The binder covers a largely helical surface of CASP2 and RIPK1 domain containing adaptor with death domain. One stretch offers leucine and valine side chains beside a serine and a glutamate; another presents a proline and a tryptophan among charged and polar residues.

Target sequence: MDARDKQVLRSLRLVLCSEVLVEGLIIQYLYQEGILTENHLQEIKSQATSHRKTMMLLDILPTRGPKAFQTFLDSLQEFPWVRDNLERKRKEMMAENPGRIIRLEEPNSLPRCKICCVQTIQERWLSSLL

Starting antibody Fv: VH: QVQLQESGPGLVKPSETLSLTCTVSGFDDSYYHIHWVRQAPGKGLEWLGVIYGGEVTNYNTPFTSRLTISVDTSKNQFSLKLSSVTAADTAVYYCARLSSKEPDHWGQGTLVTVSS VL: EIVLTQSPDFQSVTPKEKVTITCRASQSVSGFLHWYQQKPDQSPKLLIKHATTLESGIPSRFSGSGSGTDFTLTINSLEAEDAATYYCQQRYSSLFTFGQGTKLEIK

Computed backbone of the complex, before any changes:
Amino acid sequence: MDARDKQVLRSLRLVLCSEVLVEGLIIQYLYQEGILTENHLQEIKSQATSHRKTMMLLDILPTRGPKAFQTFLDSLQEFPWVRDNLERKRKEMMAENPGRIIRLEEPNSLPRCKICCVQTIQERWLSSLL
Amino acid sequence: QVQLQESGPGLVKPSETLSLTCTVSGFDDSYYHIHWVRQAPGKGLEWLGVIYGGEVTNYNTPFTSRLTISVDTSKNQFSLKLSSVTAADTAVYYCARLSSKEPDHWGQGTLVTVSS
Amino acid sequence: EIVLTQSPDFQSVTPKEKVTITCRASQSVSGFLHWYQQKPDQSPKLLIKHATTLESGIPSRFSGSGSGTDFTLTINSLEAEDAATYYCQQRYSSLFTFGQGTKLEIK
């Protein structure tokens, strides 16, 4: 994860810890997409409170490679205003560093089936809550 | 145990700025957010807004031009300022921590009357 | 803005009866709906979070149900101390909103 994206997560950490429930489909999607390992998943699940589960995820994500931030955004379908805040803050960080060019590797990769899978998981997660 | 206490003047003149402080004690350092809610006499609850750690605020739409919520983390004090008040702003004002993950904490509320 | 509409606005009820209060959202709030009790001259008290989860210390005669847009608070065998105003609240959007309230009185 690049320094800009790390700073975005840090700047919105309290919003994420207060508003986002990660212990359901978010961590399962991140595991399916290869961002989290099985050990990460177990460590997050073992946390005593929902706040601590979110805190642990936010401590792990920065270490999980260049796709971790975008995959986390893709997992936030049920938290659209939180996702929009993360995206807006990311754009602000680019404006603060106008001379920096970031070379991205993922834009020309495989089809975006991930979005369909997230929406399907999201629908099942909502059904199990109810 | 977390405790919240609202303080400020009980009487404010029309067109002036209503200014309140929420003092927080017993907080764990991991919880830096406060909501403000008001209730006009005999009326329902009205959510005003929230602050997360001094950087992110969300204000209810009718108040976006008049409301400022701020925090002084060194004093564990949150502030509410509502400018250009009228009699319609007469209410009991609460500060609260509203979390889906943890128990609620509410202050006792403070009545602010807007009158000449 | 997500508008929450409660029904009824007011109800006078006999002790030991079952009471049902509804909350309808103008759009889906998924399961992010909460119920509050407020007695005269007191701060609101959280009863139920996430539509169905009873808060610690709340009597088991209180229960919640529903999802999406239609939610219900039920009080089985009403007690005299349950005379209060009840509010639903959504936390799905960045702008939290309350229902208009339902006042319960004891006959």

Binder residues are marked HC (heavy chain) or LC (light chain), and unmarked residues are the target's. Numbering is sequential along each chain. All structures here are predictions, and the outcomes are computed from them rather than measured.

## Trial 1: HC 52

What does HC Y52->T do to the starting design?

It ranks lower. The CDR-H2 tyrosine lies against V15, S18 and E19 and hydrogen-bonds to E19. Threonine is probably too short to do the same, though the variant cannot be placed reliably.

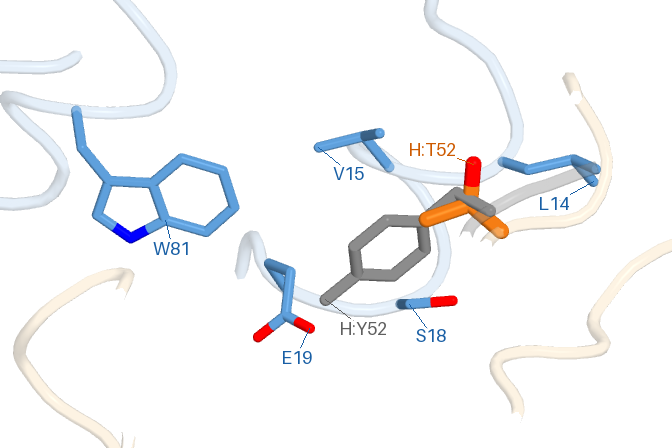
HC Y52->T overlaid on the earlier pose near V15, S18 and E19, with the old side chain gray, the new one orange and target residues blue. Here and below, any dashes link polar atoms that lie close in one sampled model; the description keeps to bonds found in a majority of the models.

## Trial 2: HC 28, LC 94

How does HC D28->S / LC S94->L compare with the start?

The predicted effect is negative. HC D28 has no stable target contact, while LC S94 in CDR-L3 rests on W81. The new pose is uncertain, and neither mutation can be singled out.

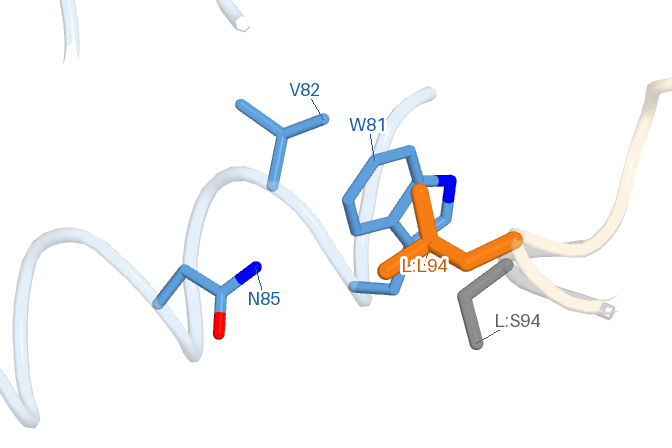
LC S94->L overlaid on the earlier pose near W81, V82 and N85.

## Trial 3: HC 30, 53, 55

What follows from HC S30->I / HC G53->A / HC E55->G?

Predicted affinity is far higher, making this the best design so far. HC A53 packs against L14, which the glycine only grazed, while HC I30 and HC G55 make no lasting contact. New hydrogen bonds join HC H33 to E19, LC S94 to D84, and the backbones of LC Y92 and W81. The added methyl plausibly improves the hydrophobic fit, but the three mutations share the credit.

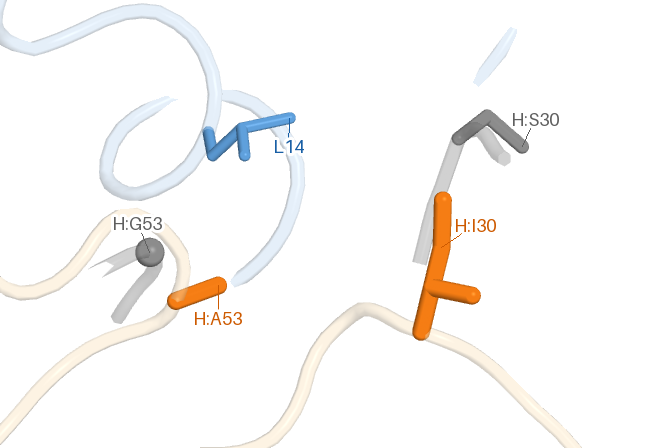
HC G53->A / HC S30->I, shown with L14.

## Trial 4: LC 32

With those mutations carried forward, how does LC F32->Y fare?

It underperforms in silico. The CDR-L1 phenylalanine lies against E78, P80 and W81. Tyrosine keeps the latter contacts but trades packing on E78 for a hydrogen bond to its backbone, which may not repay the cost of removing water from the hydroxyl.

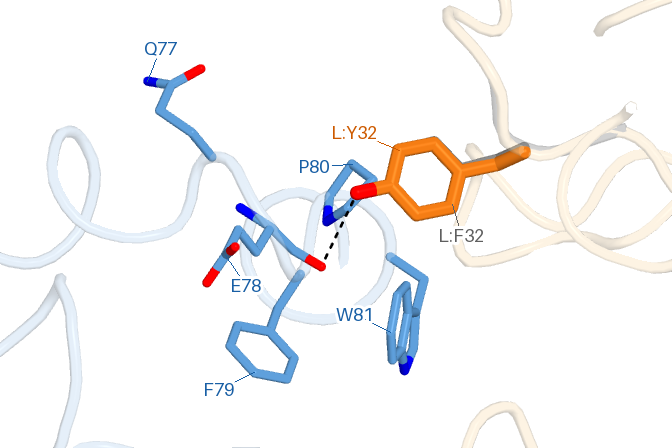
LC F32->Y beside E78, P80 and W81.

## Trial 5: LC 91, 94

What is the effect of LC R91->H / LC S94->L?

The pair is expected to reduce affinity. Histidine packs against W81, which arginine scarcely reached. Leucine contacts D84, N85 and R88 and keeps the backbone hydrogen bond to D84, but loses serine's side-chain bonds to D84 and R88. That loss may outweigh the contacts HC I30 and HC Y31 gain as the pose shifts.

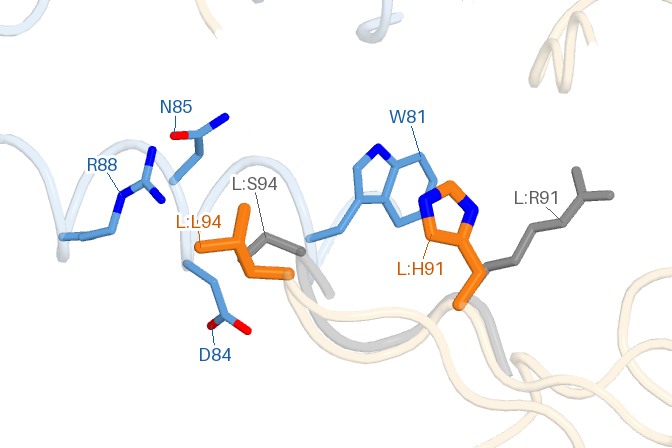
LC R91->H / LC S94->L with W81, D84, N85 and R88.

## Trial 6: HC 31, 100

Where does HC Y31->E / HC S100->R rank?

It ranks lower. Glutamate hydrogen-bonds to S18 and H51 but drops tyrosine's contact with C17. In CDR-H3, serine's packing on W81 gives way to an arginine that touches F79 and forms a salt bridge with E19. The binder shifts, parting HC H33 from E19, HC A53 from L14 and HC N58 from N85, so the new bonds seem to cost existing ones.

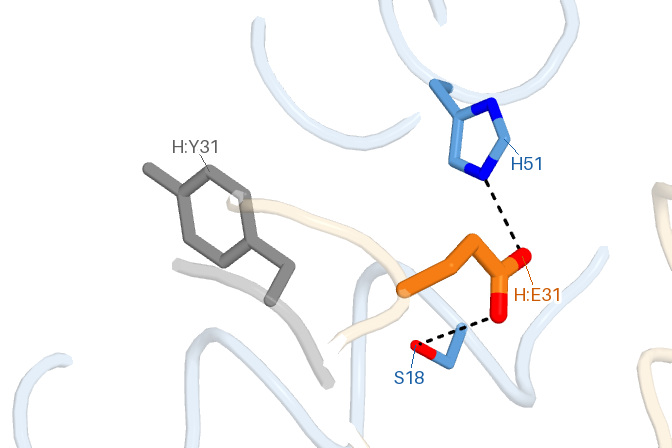
HC Y31->E beside S18 and H51.

## Trial 7: LC 91, 92, 94

How does CDR-L3 respond to LC R91->H / LC Y92->R / LC S94->L?

Predicted affinity is far lower, and no dependable pose emerges. The difference from trial 5 is the loss of LC Y92, which rests on P80 and bonds backbone to backbone with W81. The steeper fall suggests that its ring helps seat the loop.

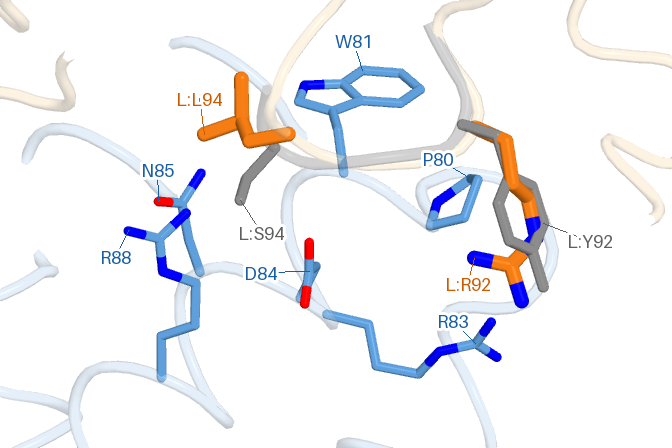
LC Y92->R / LC S94->L overlaid on the earlier pose near P80, W81, D84 and R88.

## Trial 8: HC 33, 56, LC 91

What happens with HC H33->Y / HC V56->L / LC R91->I?

The predicted effect is strongly negative. Beforehand, HC H33 bonds to E19, HC V56 fits against L12 and V15, and LC R91 brushes W81. The larger HC side chains may crowd the helix, but without a trustworthy pose the cause stays open.

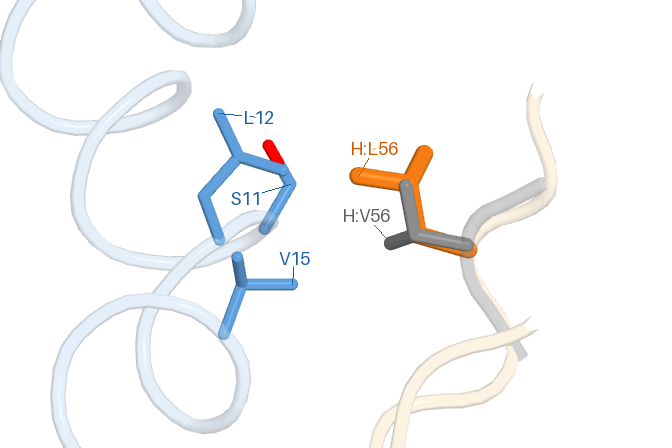
HC V56->L overlaid on the earlier pose near S11, L12 and V15.

## Trial 9: HC 33, 58, LC 94

How does HC H33->S / HC N58->F / LC S94->L perform?

It underperforms in silico. The old residues hydrogen-bond to E19, to N85, and to D84 and R88, respectively. Now serine hardly reaches E19, phenylalanine leans on N85 and leucine on W81. Lost polar pairing is a plausible cause, though contacts also change elsewhere and no mutation is isolated.

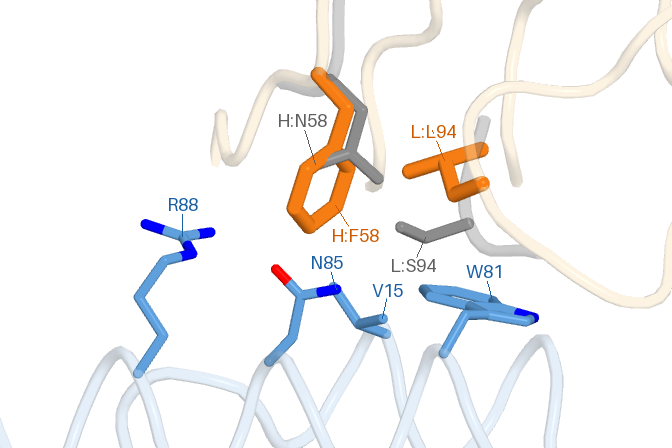
HC N58->F / LC S94->L with V15, W81, N85 and R88.

## Trial 10: LC 91, 94

What about LC R91->F / LC S94->N?

Predicted affinity is lower. Phenylalanine adds packing on W81, while asparagine hydrogen-bonds to N85 in place of serine's partners, D84 and R88. Polarity alone may not suffice at LC 94, although the phenylalanine could also be responsible.

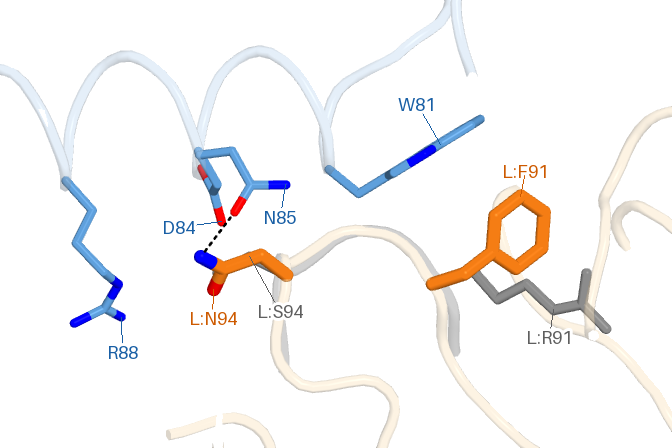
LC R91->F / LC S94->N with W81, D84, N85 and R88.

## Trial 11: HC 52

Which way does HC Y52->N move the design?

It ranks far lower. The tyrosine covers V15 and E19, and the asparagine variant has no reliable placement. Together with trial 1, this suggests that a small polar side chain cannot replace the ring's broad surface.

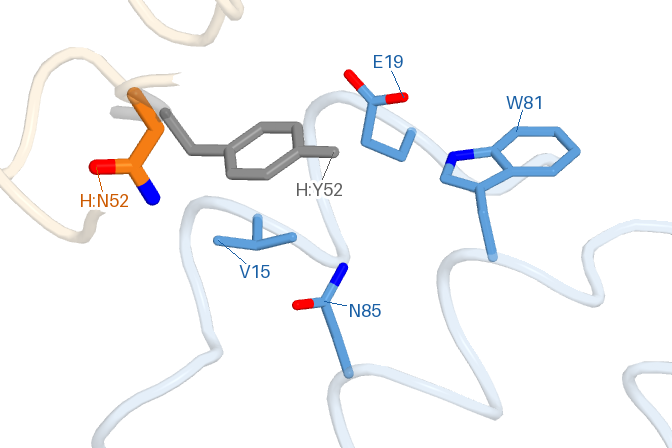
HC Y52->N overlaid on the earlier pose near V15, E19, W81 and N85.

## Trial 12: HC 33, 54

What comes of HC H33->R / HC G54->R?

It is expected to reduce affinity sharply. HC H33 bonds to E19, and HC G54 skims L14. Arginine could in principle pair with E19, but these long side chains may lack room; the pose is too uncertain to tell.

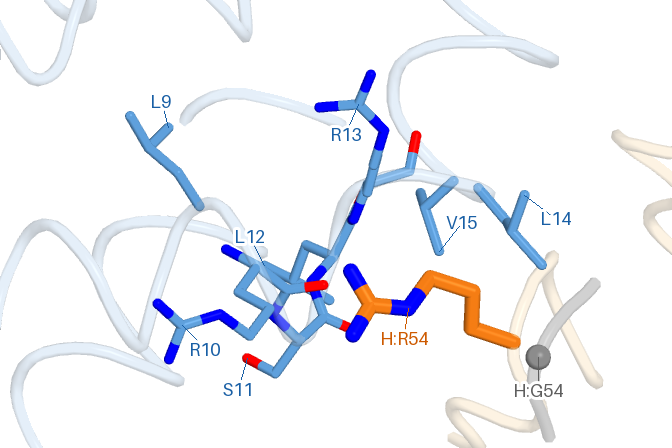
HC G54->R overlaid on the earlier pose near S11, L14 and V15.

## Trial 13: HC 31, LC 31

How does HC Y31->L / LC G31->K compare?

It outperforms in silico and becomes the best design so far. Leucine keeps tyrosine's packing on S18 and H51 while giving up C17. Lysine forms a salt bridge with E78, where glycine had no steady partner. That charge pair is a likely contributor, though neither mutation is tested alone.

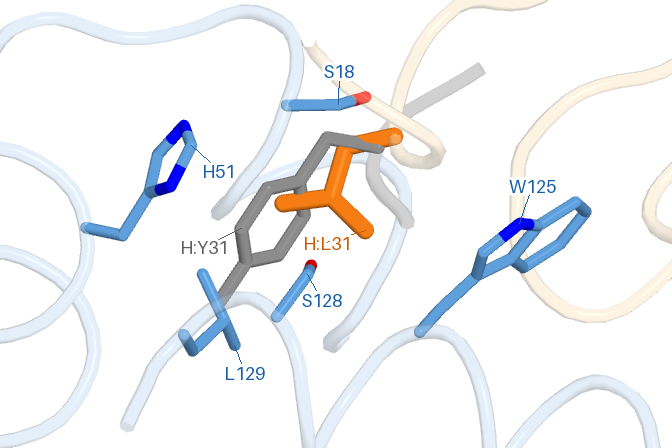
HC Y31->L with S18, H51 and W125.

## Trial 14: HC 30, 31, LC 32

Starting from that design, what does HC I30->S / HC L31->G / LC F32->Y do?

The variant ranks far lower and cannot be placed with confidence. HC I30 has no regular contact to lose, but glycine removes the side chain lying against S18 and H51. This may compound the tyrosine's cost seen in trial 4.

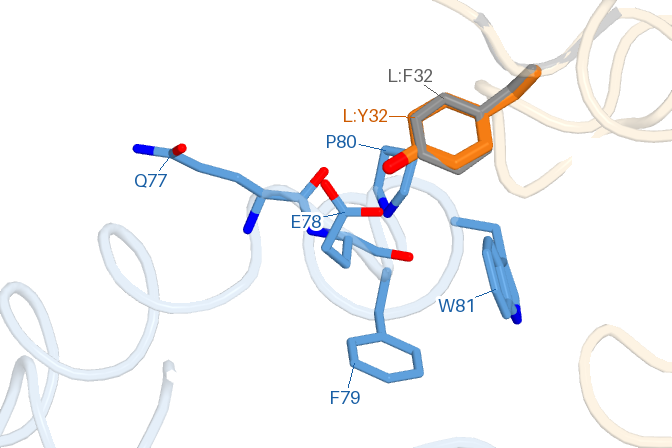
LC F32->Y overlaid on the earlier pose near E78, P80 and W81.

## Trial 15: HC 33

What does HC H33->S do by itself?

The predicted effect is positive, and this is now the best design so far. Both histidine and serine hydrogen-bond to E19, so the contacts do not explain the gain; perhaps the smaller residue fits with less strain. Its showing in trial 9 may reflect the accompanying mutations or the different background.

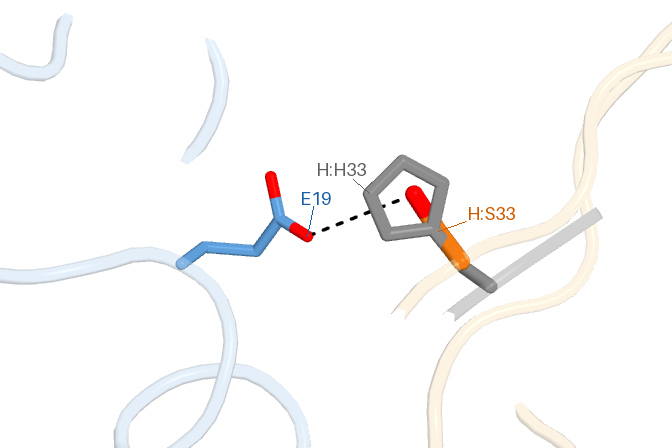
HC H33->S beside E19.

## Trial 16: HC 54, LC 32

With the serine retained, how does HC G54->L / LC F32->W fare?

Predicted affinity is much lower. Leucine meets I121, whereas glycine lightly touched L14, and tryptophan covers E78, P80 and W81 as phenylalanine did. The contacts offer no clear cause, though added bulk or lost glycine flexibility could matter.

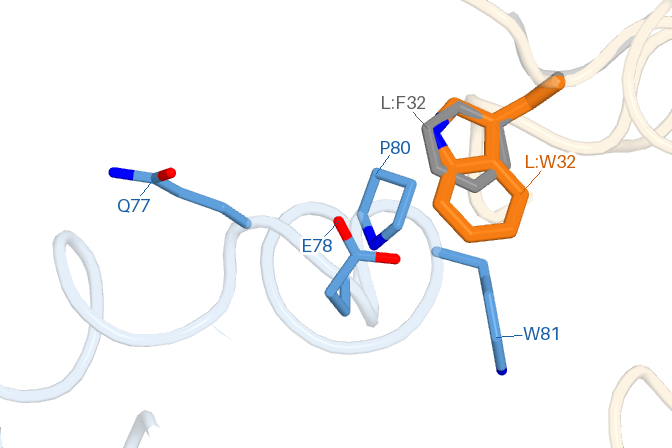
LC F32->W with Q77, E78, P80 and W81.

## Trial 17: HC 53, LC 32

What results from HC A53->Q / LC F32->G?

It underperforms in silico by a wide margin, with no credible pose. Glutamine puts a long polar chain where alanine meets L14, and glycine removes the ring covering E78, P80 and W81. Either could account for the drop.

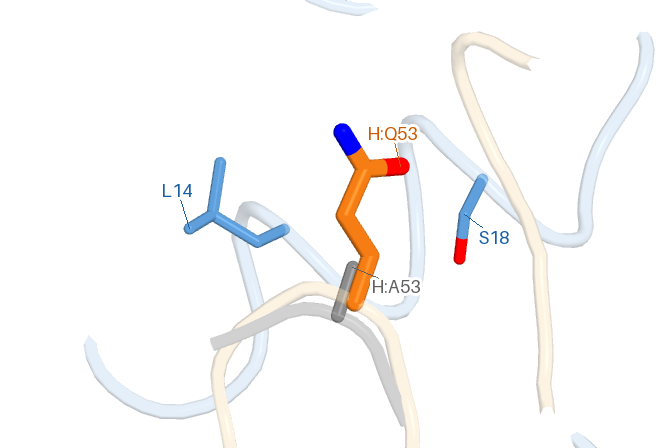
HC A53->Q overlaid on the earlier pose near L14 and S18.

## What the target wants

The overall best design comes from trial 15 and ranks far higher than the start, with a confidently predicted interface. It carries HC S30->I / HC Y31->L / HC H33->S / HC G53->A / HC E55->G / LC G31->K.

Its sequence: VH: QVQLQESGPGLVKPSETLSLTCTVSGFDDILYSIHWVRQAPGKGLEWLGVIYAGGVTNYNTPFTSRLTISVDTSKNQFSLKLSSVTAADTAVYYCARLSSKEPDHWGQGTLVTVSS VL: EIVLTQSPDFQSVTPKEKVTITCRASQSVSKFLHWYQQKPDQSPKLLIKHATTLESGIPSRFSGSGSGTDFTLTINSLEAEDAATYYCQQRYSSLFTFGQGTKLEIK

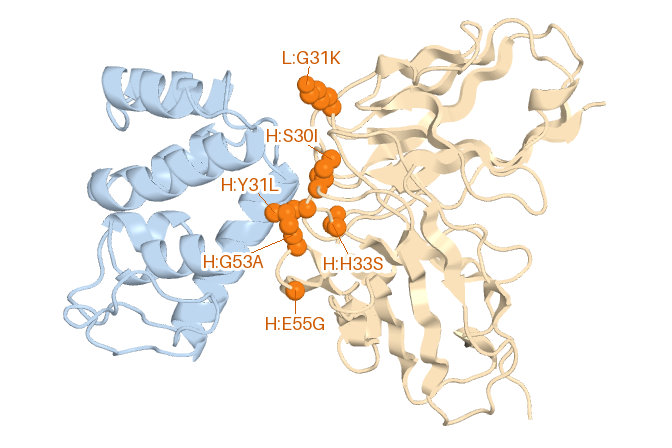
The final complex, with the target pale blue, the binder pale orange and side chains that differ from the start as orange spheres.

Along the helix bearing L14 and E19, the predictions favor an aromatic ring at HC 52 over V15 and E19, with compact hydrophobic residues at HC 53 against L14 and HC 56 against L12 and V15. They prefer a small hydrogen-bond donor at HC 33 for E19. HC L31 covers S18 and H51, while HC K101, never varied, bonds to the backbone of S18 and V20.

Around W81, they favor phenylalanine at LC 32, tyrosine at LC 92 and, probably, a positive charge at LC 31 facing E78. HC S100 rests on W81, and the short polar residues HC N58, LC S93 and LC S94 supply hydrogen bonds to the patch formed by D84, N85 and R88.

The predictions argue most directly against small polar replacements for HC Y52 and a hydroxyl on LC F32. Bulky residues at HC 33 or HC 54 and replacements for LC R91 or LC S94 also consistently rank lower, although that evidence comes only from combined mutations.